# Side-chain chemistry at a minibinder interface with the acetyltransferase EpsM

A surface that mixes exposed hydrocarbon with hydroxyls and charges presents a binder with a chemical problem: it must cover the nonpolar groups while compensating the polar ones for the water they lose. The site considered here, a short helix with neighbouring strands and loops on the acetyltransferase EpsM from Bacillaceae, is such a surface.

Target sequence: MKKIVIIGAGGHSKVVQDIVEAMGEYRLMAILDDQYEVLKRKGNIYFGPILSYRSLFIHFEYKVIIAIGRNDLRLKIVNELNLDVMDYETVIHPTAIVGKNVSIGKGTVIMPNVVLNAGAKVGNHVIVNTSSVIEHDTHLDDFIHIAPSATLTGAVKVGTGSLIGAGSTVIPSITIGEWCTVGAGSTVIKDISDASTAVGSPARII

Starting minibinder, 81 residues: SDMITLSYADQMFRGFDRGNHPAFLDAARRLADVLDDDGDDDDDRDERREIRRRLEKALRKLASALSPDEQRELDRIISGR

Modelled complex:
Amino acid sequence: MKKIVIIGAGGHSKVVQDIVEAMGEYRLMAILDDQYEVLKRKGNIYFGPILSYRSLFIHFEYKVIIAIGRNDLRLKIVNELNLDVMDYETVIHPTAIVGKNVSIGKGTVIMPNVVLNAGAKVGNHVIVNTSSVIEHDTHLDDFIHIAPSATLTGAVKVGTGSLIGAGSTVIPSITIGEWCTVGAGSTVIKDISDASTAVGSPARII
Amino acid sequence: SDMITLSYADQMFRGFDRGNHPAFLDAARRLADVLDDDGDDDDDRDERREIRRRLEKALRKLASALSPDEQRELDRIISGR
């Protein structure tokens, strides 16, 4: 079995742990979070501060996933660890449907009942949350969060760091910039420029 | 896994992070000594050798932050002398 280390011990981490278990391909080696003061073993799992990954790498070969929901915090941790991109692991819930010619980067989590349709591209350290739909030829950059039940229709582009709120809908061919927030339940019918917050049906910049 | 060797590795990295190079080098030496101690089982020997290789790689990455005397001490730890 492949060995995996999860960074983060909050609510999102609990969900990622369930996905890792459901896949049945991994041994969970450690949960790392700075709430822990020193590296300790409890049962068959190590717990320790985030930087104790270095001690674990001396002894074990493993992959890493960052299970922290906030996009800016995931980016910050990636920069602090300075790991090779190949040290990160993407985990995909068994109920997710992945179409032909889909590409998925490293360190990404694909939640239960997600659909990634033909030609979709998903970057690194992305969260594609429960029951969301990424339609054909839609491209997601890095550190994005597609919240539960969001629907991105055909040929949508989403820039690094953006949050697409729960239950929102984006019509075809829309471009959403970097570090945007689309409010929950919104209907996006026009492009959204970098660093904007849009809410409503139809969504408007606020 | 062996909590003694993990504890030495943790002490090693914490010592380095805090700029306490004597503590860093002492922990590195203790870890290397435990890994160099001969075991009876060939599988245990192969595992310790692989951990030893990863230790050496980590120590070499840290060497540029050390003084020339400290680098010579590190070289002795890596070589097992």

All structures and effects on binding described here come from computation, not from experiment. Each variant carries mutations in the binder and is compared with the incumbent, the best design up to that point, from which it is made.

## 1. S1P

The binder's N-terminal S1 lies in a loop and has no stable contact with the target. With proline there, the design is more likely to bind, by the model, and becomes the incumbent. P1 rests against target Y46, H59 and F60 and forms a backbone hydrogen bond to Y46. Binder M3 also reaches target K40, and binder D10 gains hydrogen bonds to target S52 and S55. The compact ring probably helps seat the terminus against the aromatic side chains.

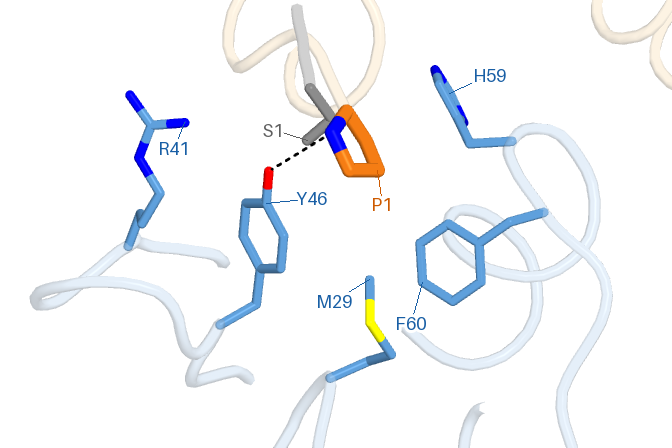
S1P, with the old side chain in gray, the new one in orange, and target residues including Y46, H59 and F60 in blue. Here and below, any dashes link polar atoms that lie close in one sampled model; the text counts only contacts that most of the models share.

## 2. L6V

Binder L6, in helix 1, lies among target L39, Y46, S55, L56 and H59. The model rates the valine variant less likely to bind. V6 no longer reaches S55 or L56, and binder D10 loses its newly acquired hydrogen bonds. Valine appears too short to fill this space.

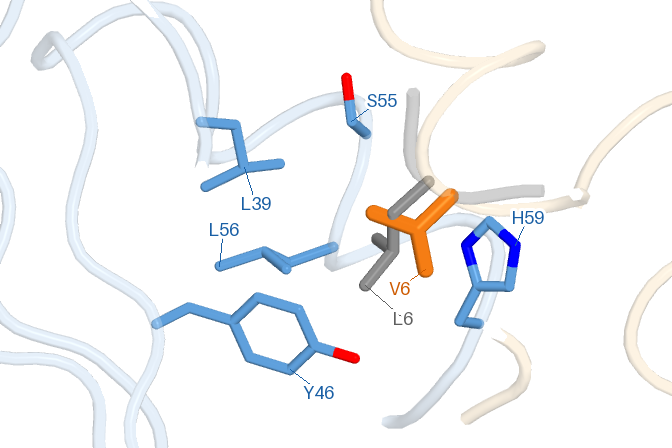
L6V among target L39, Y46, S55, L56 and H59.

## 3. L6F and R54V

This variant changes the same leucine together with binder R54 in helix 3, which contacts target I58 and hydrogen-bonds to the backbone of I58 and H59. Binding is far less likely, by the model. F6 gains target F60 but loses S55 and the backbone hydrogen bond to H59. V54 makes only nonpolar contacts, with target F57 and I58, and binder P1 leaves target Y46 and F60. Crowding by the ring and loss of the arginine's bonds are both plausible causes.

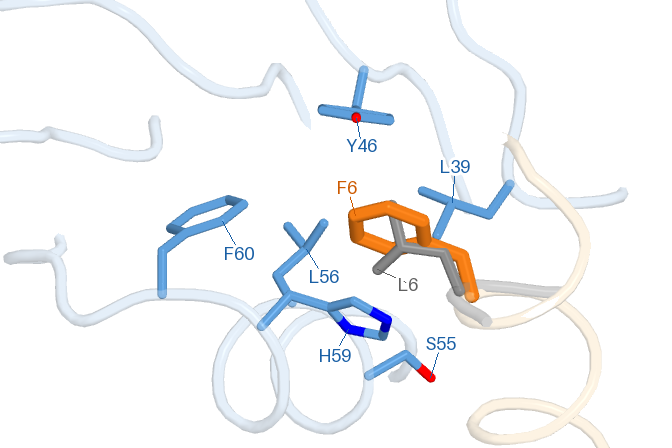
L6F beside target L39, Y46, S55, L56, H59 and F60.

## 4. M3V

Binder M3, early in helix 1, lies across the target's strand residues K40, R41 and Y46. With valine, the model finds the design far less likely to bind. V3 holds no lasting contact, and binder P1, L6 and D10 each lose an interaction. Methionine's long, flexible chain probably spans a gap that a short, branched one cannot.

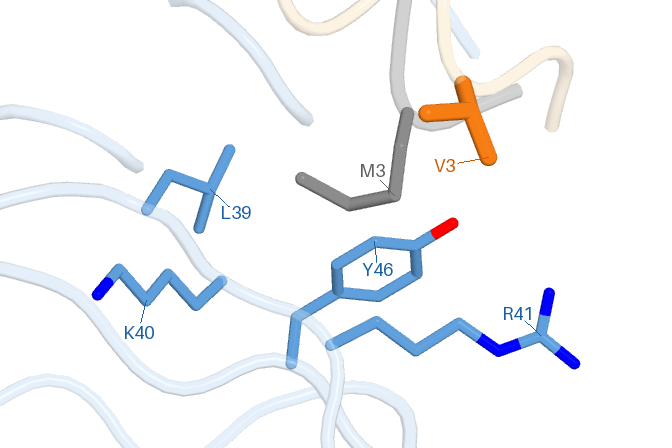
M3V near target L39, K40, R41 and Y46.

## 5. A9G and A58S

Binder A9 in helix 1 sits against target S55, while binder A58 in helix 3 grazes target I58. The double mutant is far less likely to bind, according to the model. G9 only brushes S55, and S58 has no persistent contact. Glycine may cost both packing and helix stability, although its share cannot be separated from serine's.

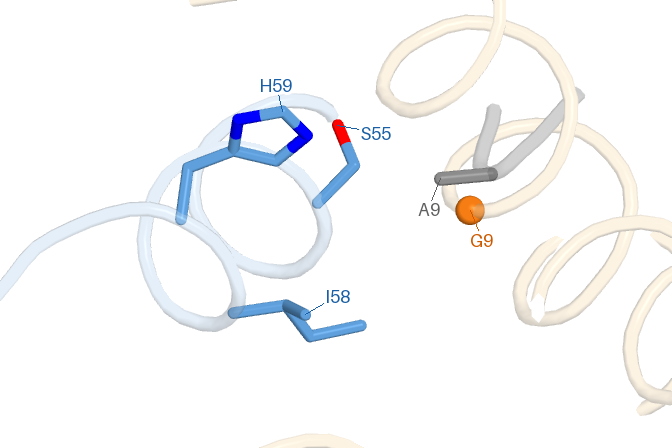
A9G with target S55, I58 and H59.

## 6. P1W

Tryptophan replaces the binder's terminal proline, which contacts target Y46, H59 and F60. By the model, this makes binding less likely. W1 finds no steady partner, and binder M3 loses target K40. The large indole presumably cannot settle where the small proline ring fits.

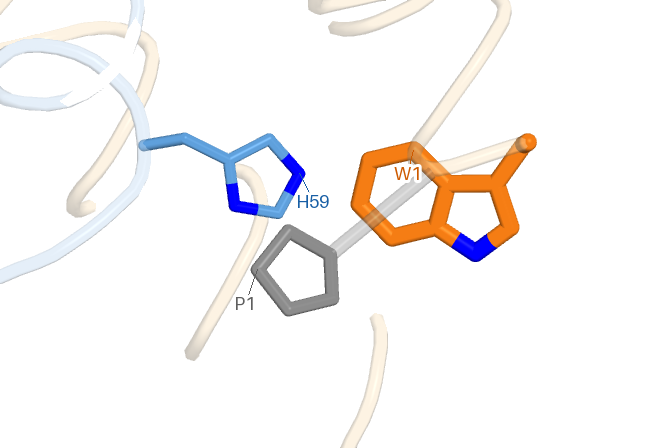
P1W near target H59, with the old binder superimposed on the new pose.

## 7. L55Y

Binder L55 in helix 3 leans on target I58. The tyrosine variant comes out of the model as less likely to bind. Y55 makes only glancing contact with I58, suggesting that an aliphatic side chain matches the isoleucine better than a flat ring with a polar tip.

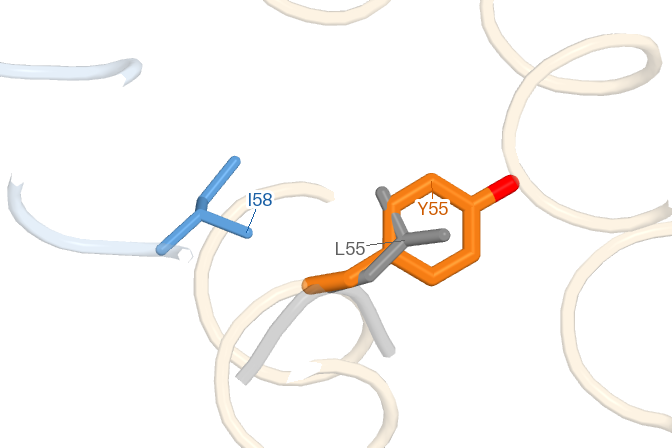
L55Y beside target I58.

## 8. R54K

Lysine keeps the charge of binder R54, the residue bonded to the backbone of target I58 and H59. The model judges this variant less likely to bind. K54 still touches I58 but trades those bonds for a salt bridge to target E61. Binder E50 now lies near the like-charged E61, and binder P1 loses target Y46. Arginine's value seems to lie in offering several donors to the carbonyls at the end of the target helix.

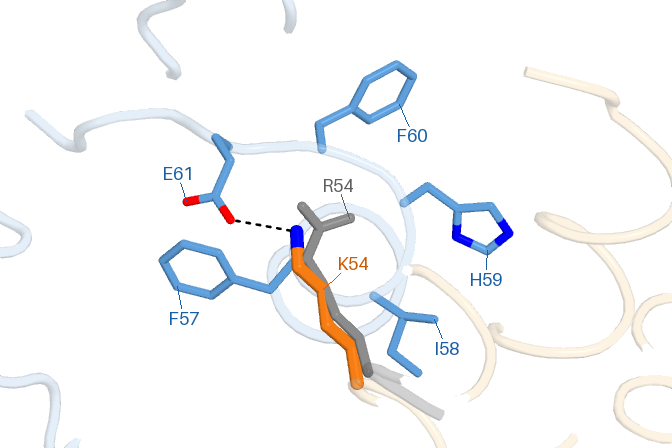
R54K with target F57, I58, H59, F60 and E61.

## 9. I51T

Binder I51, in helix 3, covers target I58 and H59. Threonine leaves the design less likely to bind in the model. T51 touches both residues, but binder R54 loses its hydrogen bond to the I58 backbone. The smaller, more polar side chain may give the nearby arginine poorer support.

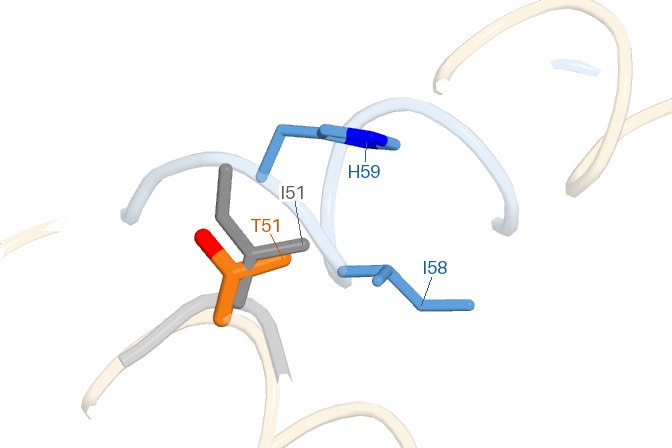
I51T next to target I58 and H59.

## 10. F13Q and L55N

Binder F13 in helix 1 spreads over target R54, S55 and I58, and binder L55 also meets I58. With amides at both positions, the modelled likelihood of binding falls sharply. The complex cannot be placed reliably, so the new contacts are unknown. Loss of nonpolar cover around I58 is a likely explanation.

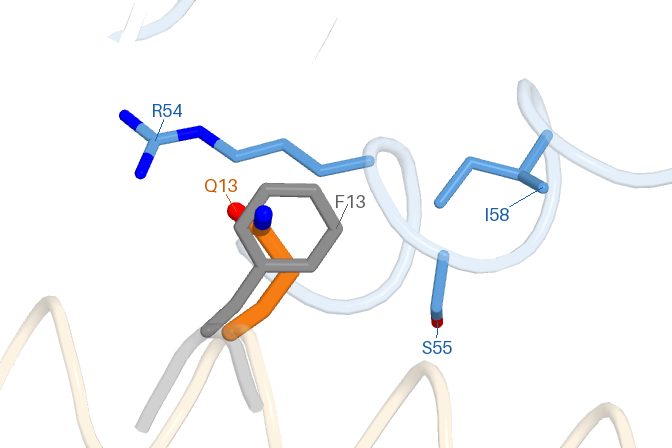
F13Q with target R54, S55 and I58.

## 11. P1M and I51R

These mutations replace binder P1, which lies against target Y46, H59 and F60, and binder I51, against target I58 and H59. The pair is less likely to bind, by the model. M1 has no stable contact, and R51 keeps only H59. Binder M3 loses target K40 and Y46, and binder D10 its bond to target S52. A loosened terminus, poorer cover of I58, or both could be responsible.

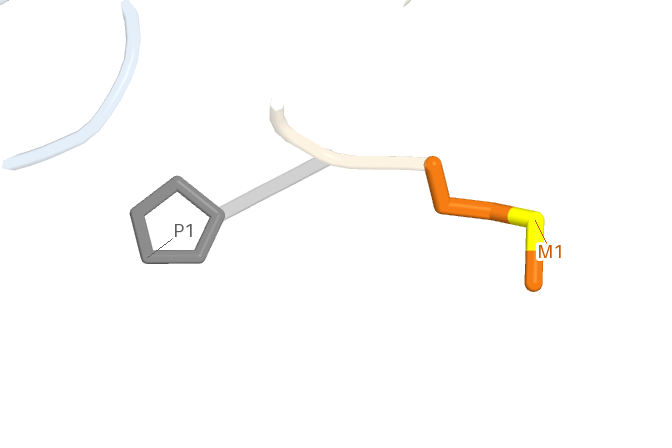
P1M, with the old binder overlaid on the new pose and no target residue near enough to draw.

## 12. A9R

Arginine takes the place of binder A9, whose methyl group meets target S55. The model makes this variant far less likely to bind and yields no dependable arrangement of the complex. The helices probably approach too closely here to admit a long, charged side chain.

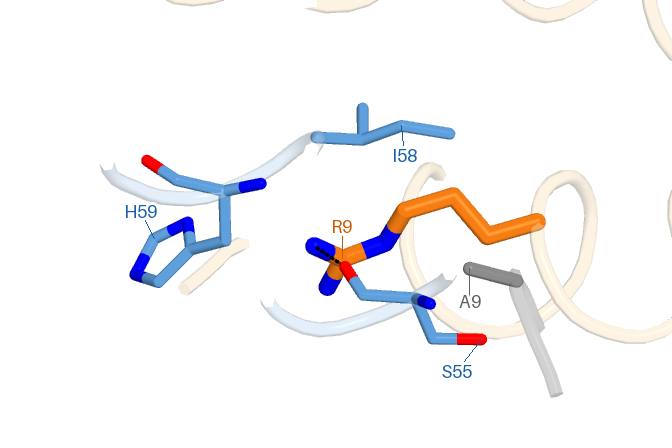
A9R with target S55, I58 and H59.

## 13. L55D and A58G

Both binder positions face target I58 from helix 3, L55 in firm contact and A58 marginally. Binding becomes much less likely, by the model, and the binder's placement is uncertain. A carboxylate beside isoleucine would be costly to strip of water, and glycine may weaken the helix, but neither effect is isolated.

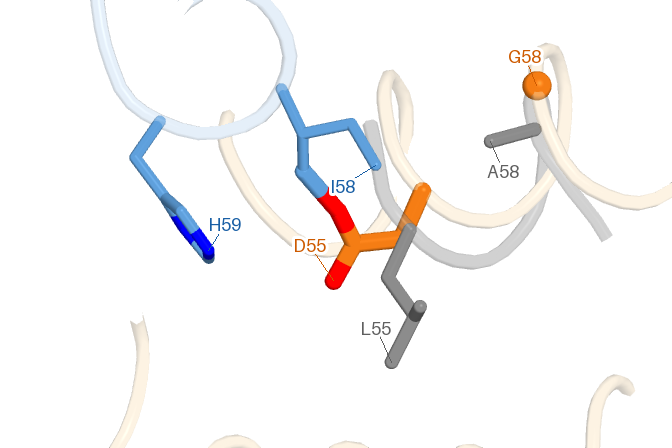
L55D and A58G with target I58 and H59.

## 14. D10H

Binder D10 in helix 1 touches target L39 and hydrogen-bonds to target S52 and S55. The histidine variant is far less likely to bind, in the model's estimate. H10 merely skims S55, and binder P1 loses target Y46 and F60. An imidazole apparently cannot engage both serines as the carboxylate does.

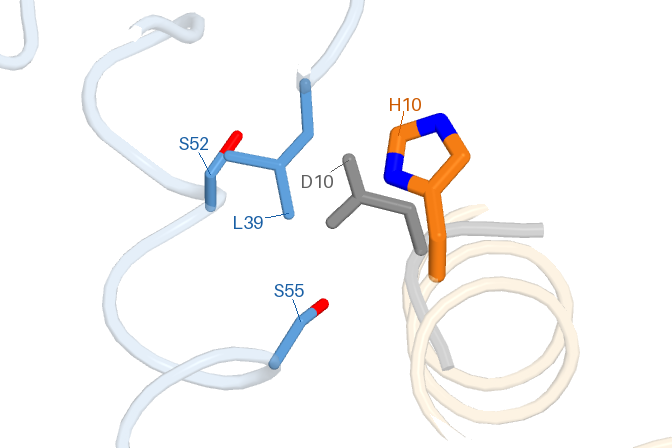
D10H near target L39, S52 and S55.

## 15. D10T and D17F

Two acids in binder helix 1 change together: D10, partner of the target serines, and D17, which forms a salt bridge with target R54. The model finds binding far less likely, and no trustworthy geometry emerges. Threonine is probably a poor bridge between the serines and phenylalanine cannot form a salt bridge, but the separate costs are unknown.

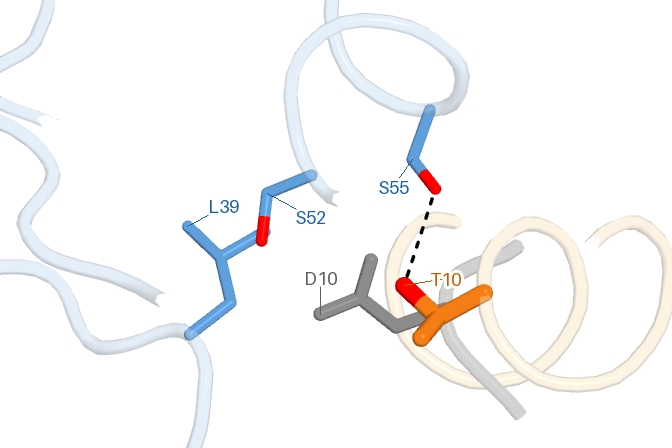
D10T with target L39, S52 and S55.

## 16. F13D

Aspartate replaces the binder's F13 ring, which lies over target R54, S55 and I58. This single mutation leaves the design far less likely to bind, by the model. No reliable complex is predicted. Any attraction to the target arginine seems insufficient to replace the broad nonpolar contact.

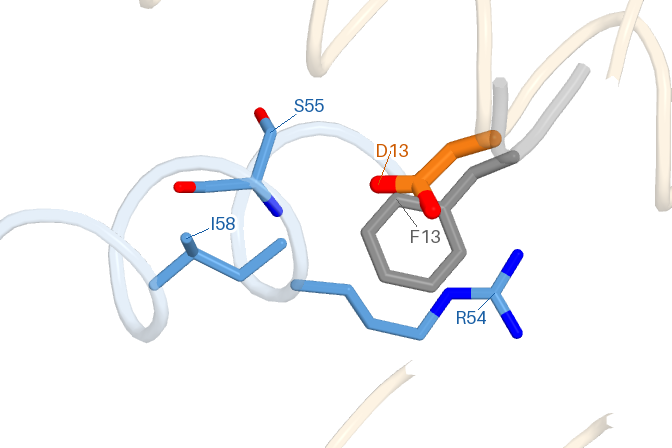
F13D with target R54, S55 and I58.

## 17. D10E and F13Y

This variant alters binder D10, bonded to target S52 and S55, and binder F13, over target R54, S55 and I58. By the model it is more likely to bind, and it becomes the incumbent. E10 keeps the hydrogen bonds and the contact with target L39 while also packing against both serines. Y13 preserves the ring's contacts, although binder M3 loses target K40. Glutamate's extra methylene may improve the fit, but neither mutation can be credited alone.

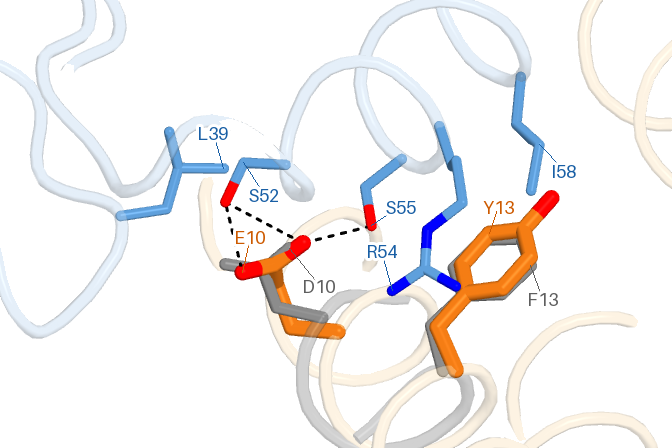
D10E and F13Y with target L39, S52, R54, S55 and I58.

## 18. R49Q

Binder R49 in helix 3 has no sustained contact with the target. The glutamine variant is about as likely to bind as the incumbent, by the model, and is not carried forward. Q49 also has no steady partner, which probably explains the indifference.

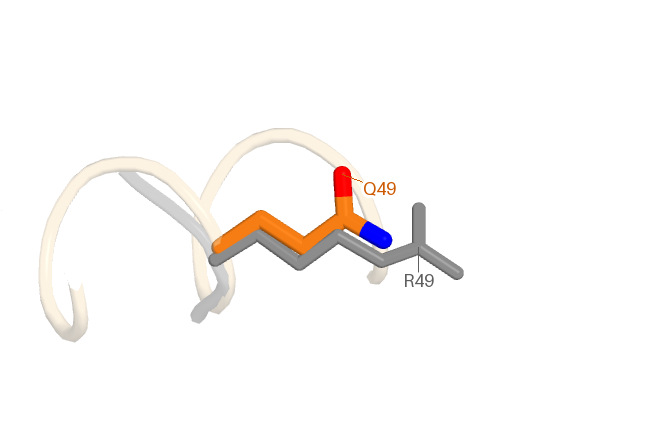
R49Q, with no target residue close enough to show.

## The final design and what the target wants

The best design is variant 17, which carries S1P, D10E and F13Y. By the model it is far more likely to bind than the starting design, and its interface is predicted with confidence.

Final sequence: PDMITLSYAEQMYRGFDRGNHPAFLDAARRLADVLDDDGDDDDDRDERREIRRRLEKALRKLASALSPDEQRELDRIISGR

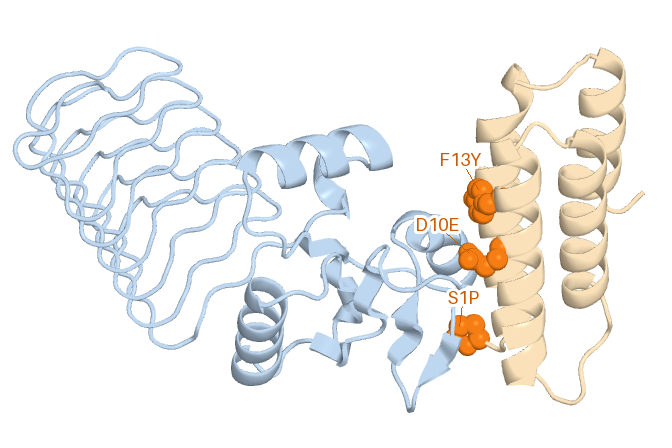
The whole final complex, with the target in pale blue, the binder in pale orange and the side chains changed by S1P, D10E and F13Y as orange spheres.

Toward the target's strands, the predictions favor a compact proline at binder position 1, a long, flexible methionine at 3, and a leucine at 6 that reaches from target Y46 to L56. Along the target helix they favor alanine at binder position 9, a carboxylate at 10 for target S52 and S55, and an aromatic ring at 13, with glutamate and tyrosine the best pairing tried. Binder T5 hydrogen-bonds to target H59 and binder D17 pairs with target R54, although neither is tested alone.

From helix 3, the predictions favor aliphatic side chains at binder positions 51 and 55 around target I58, with binder A58 alongside, and arginine at 54 to bond to the target backbone. They disfavor shortening the hydrophobic contacts, placing polar or charged groups on the nonpolar cover of I58, and adding bulk at binder positions 1, 9 or 55. Even a replacement of the same charge can lower the predicted likelihood of binding when it gives up the original hydrogen bonds.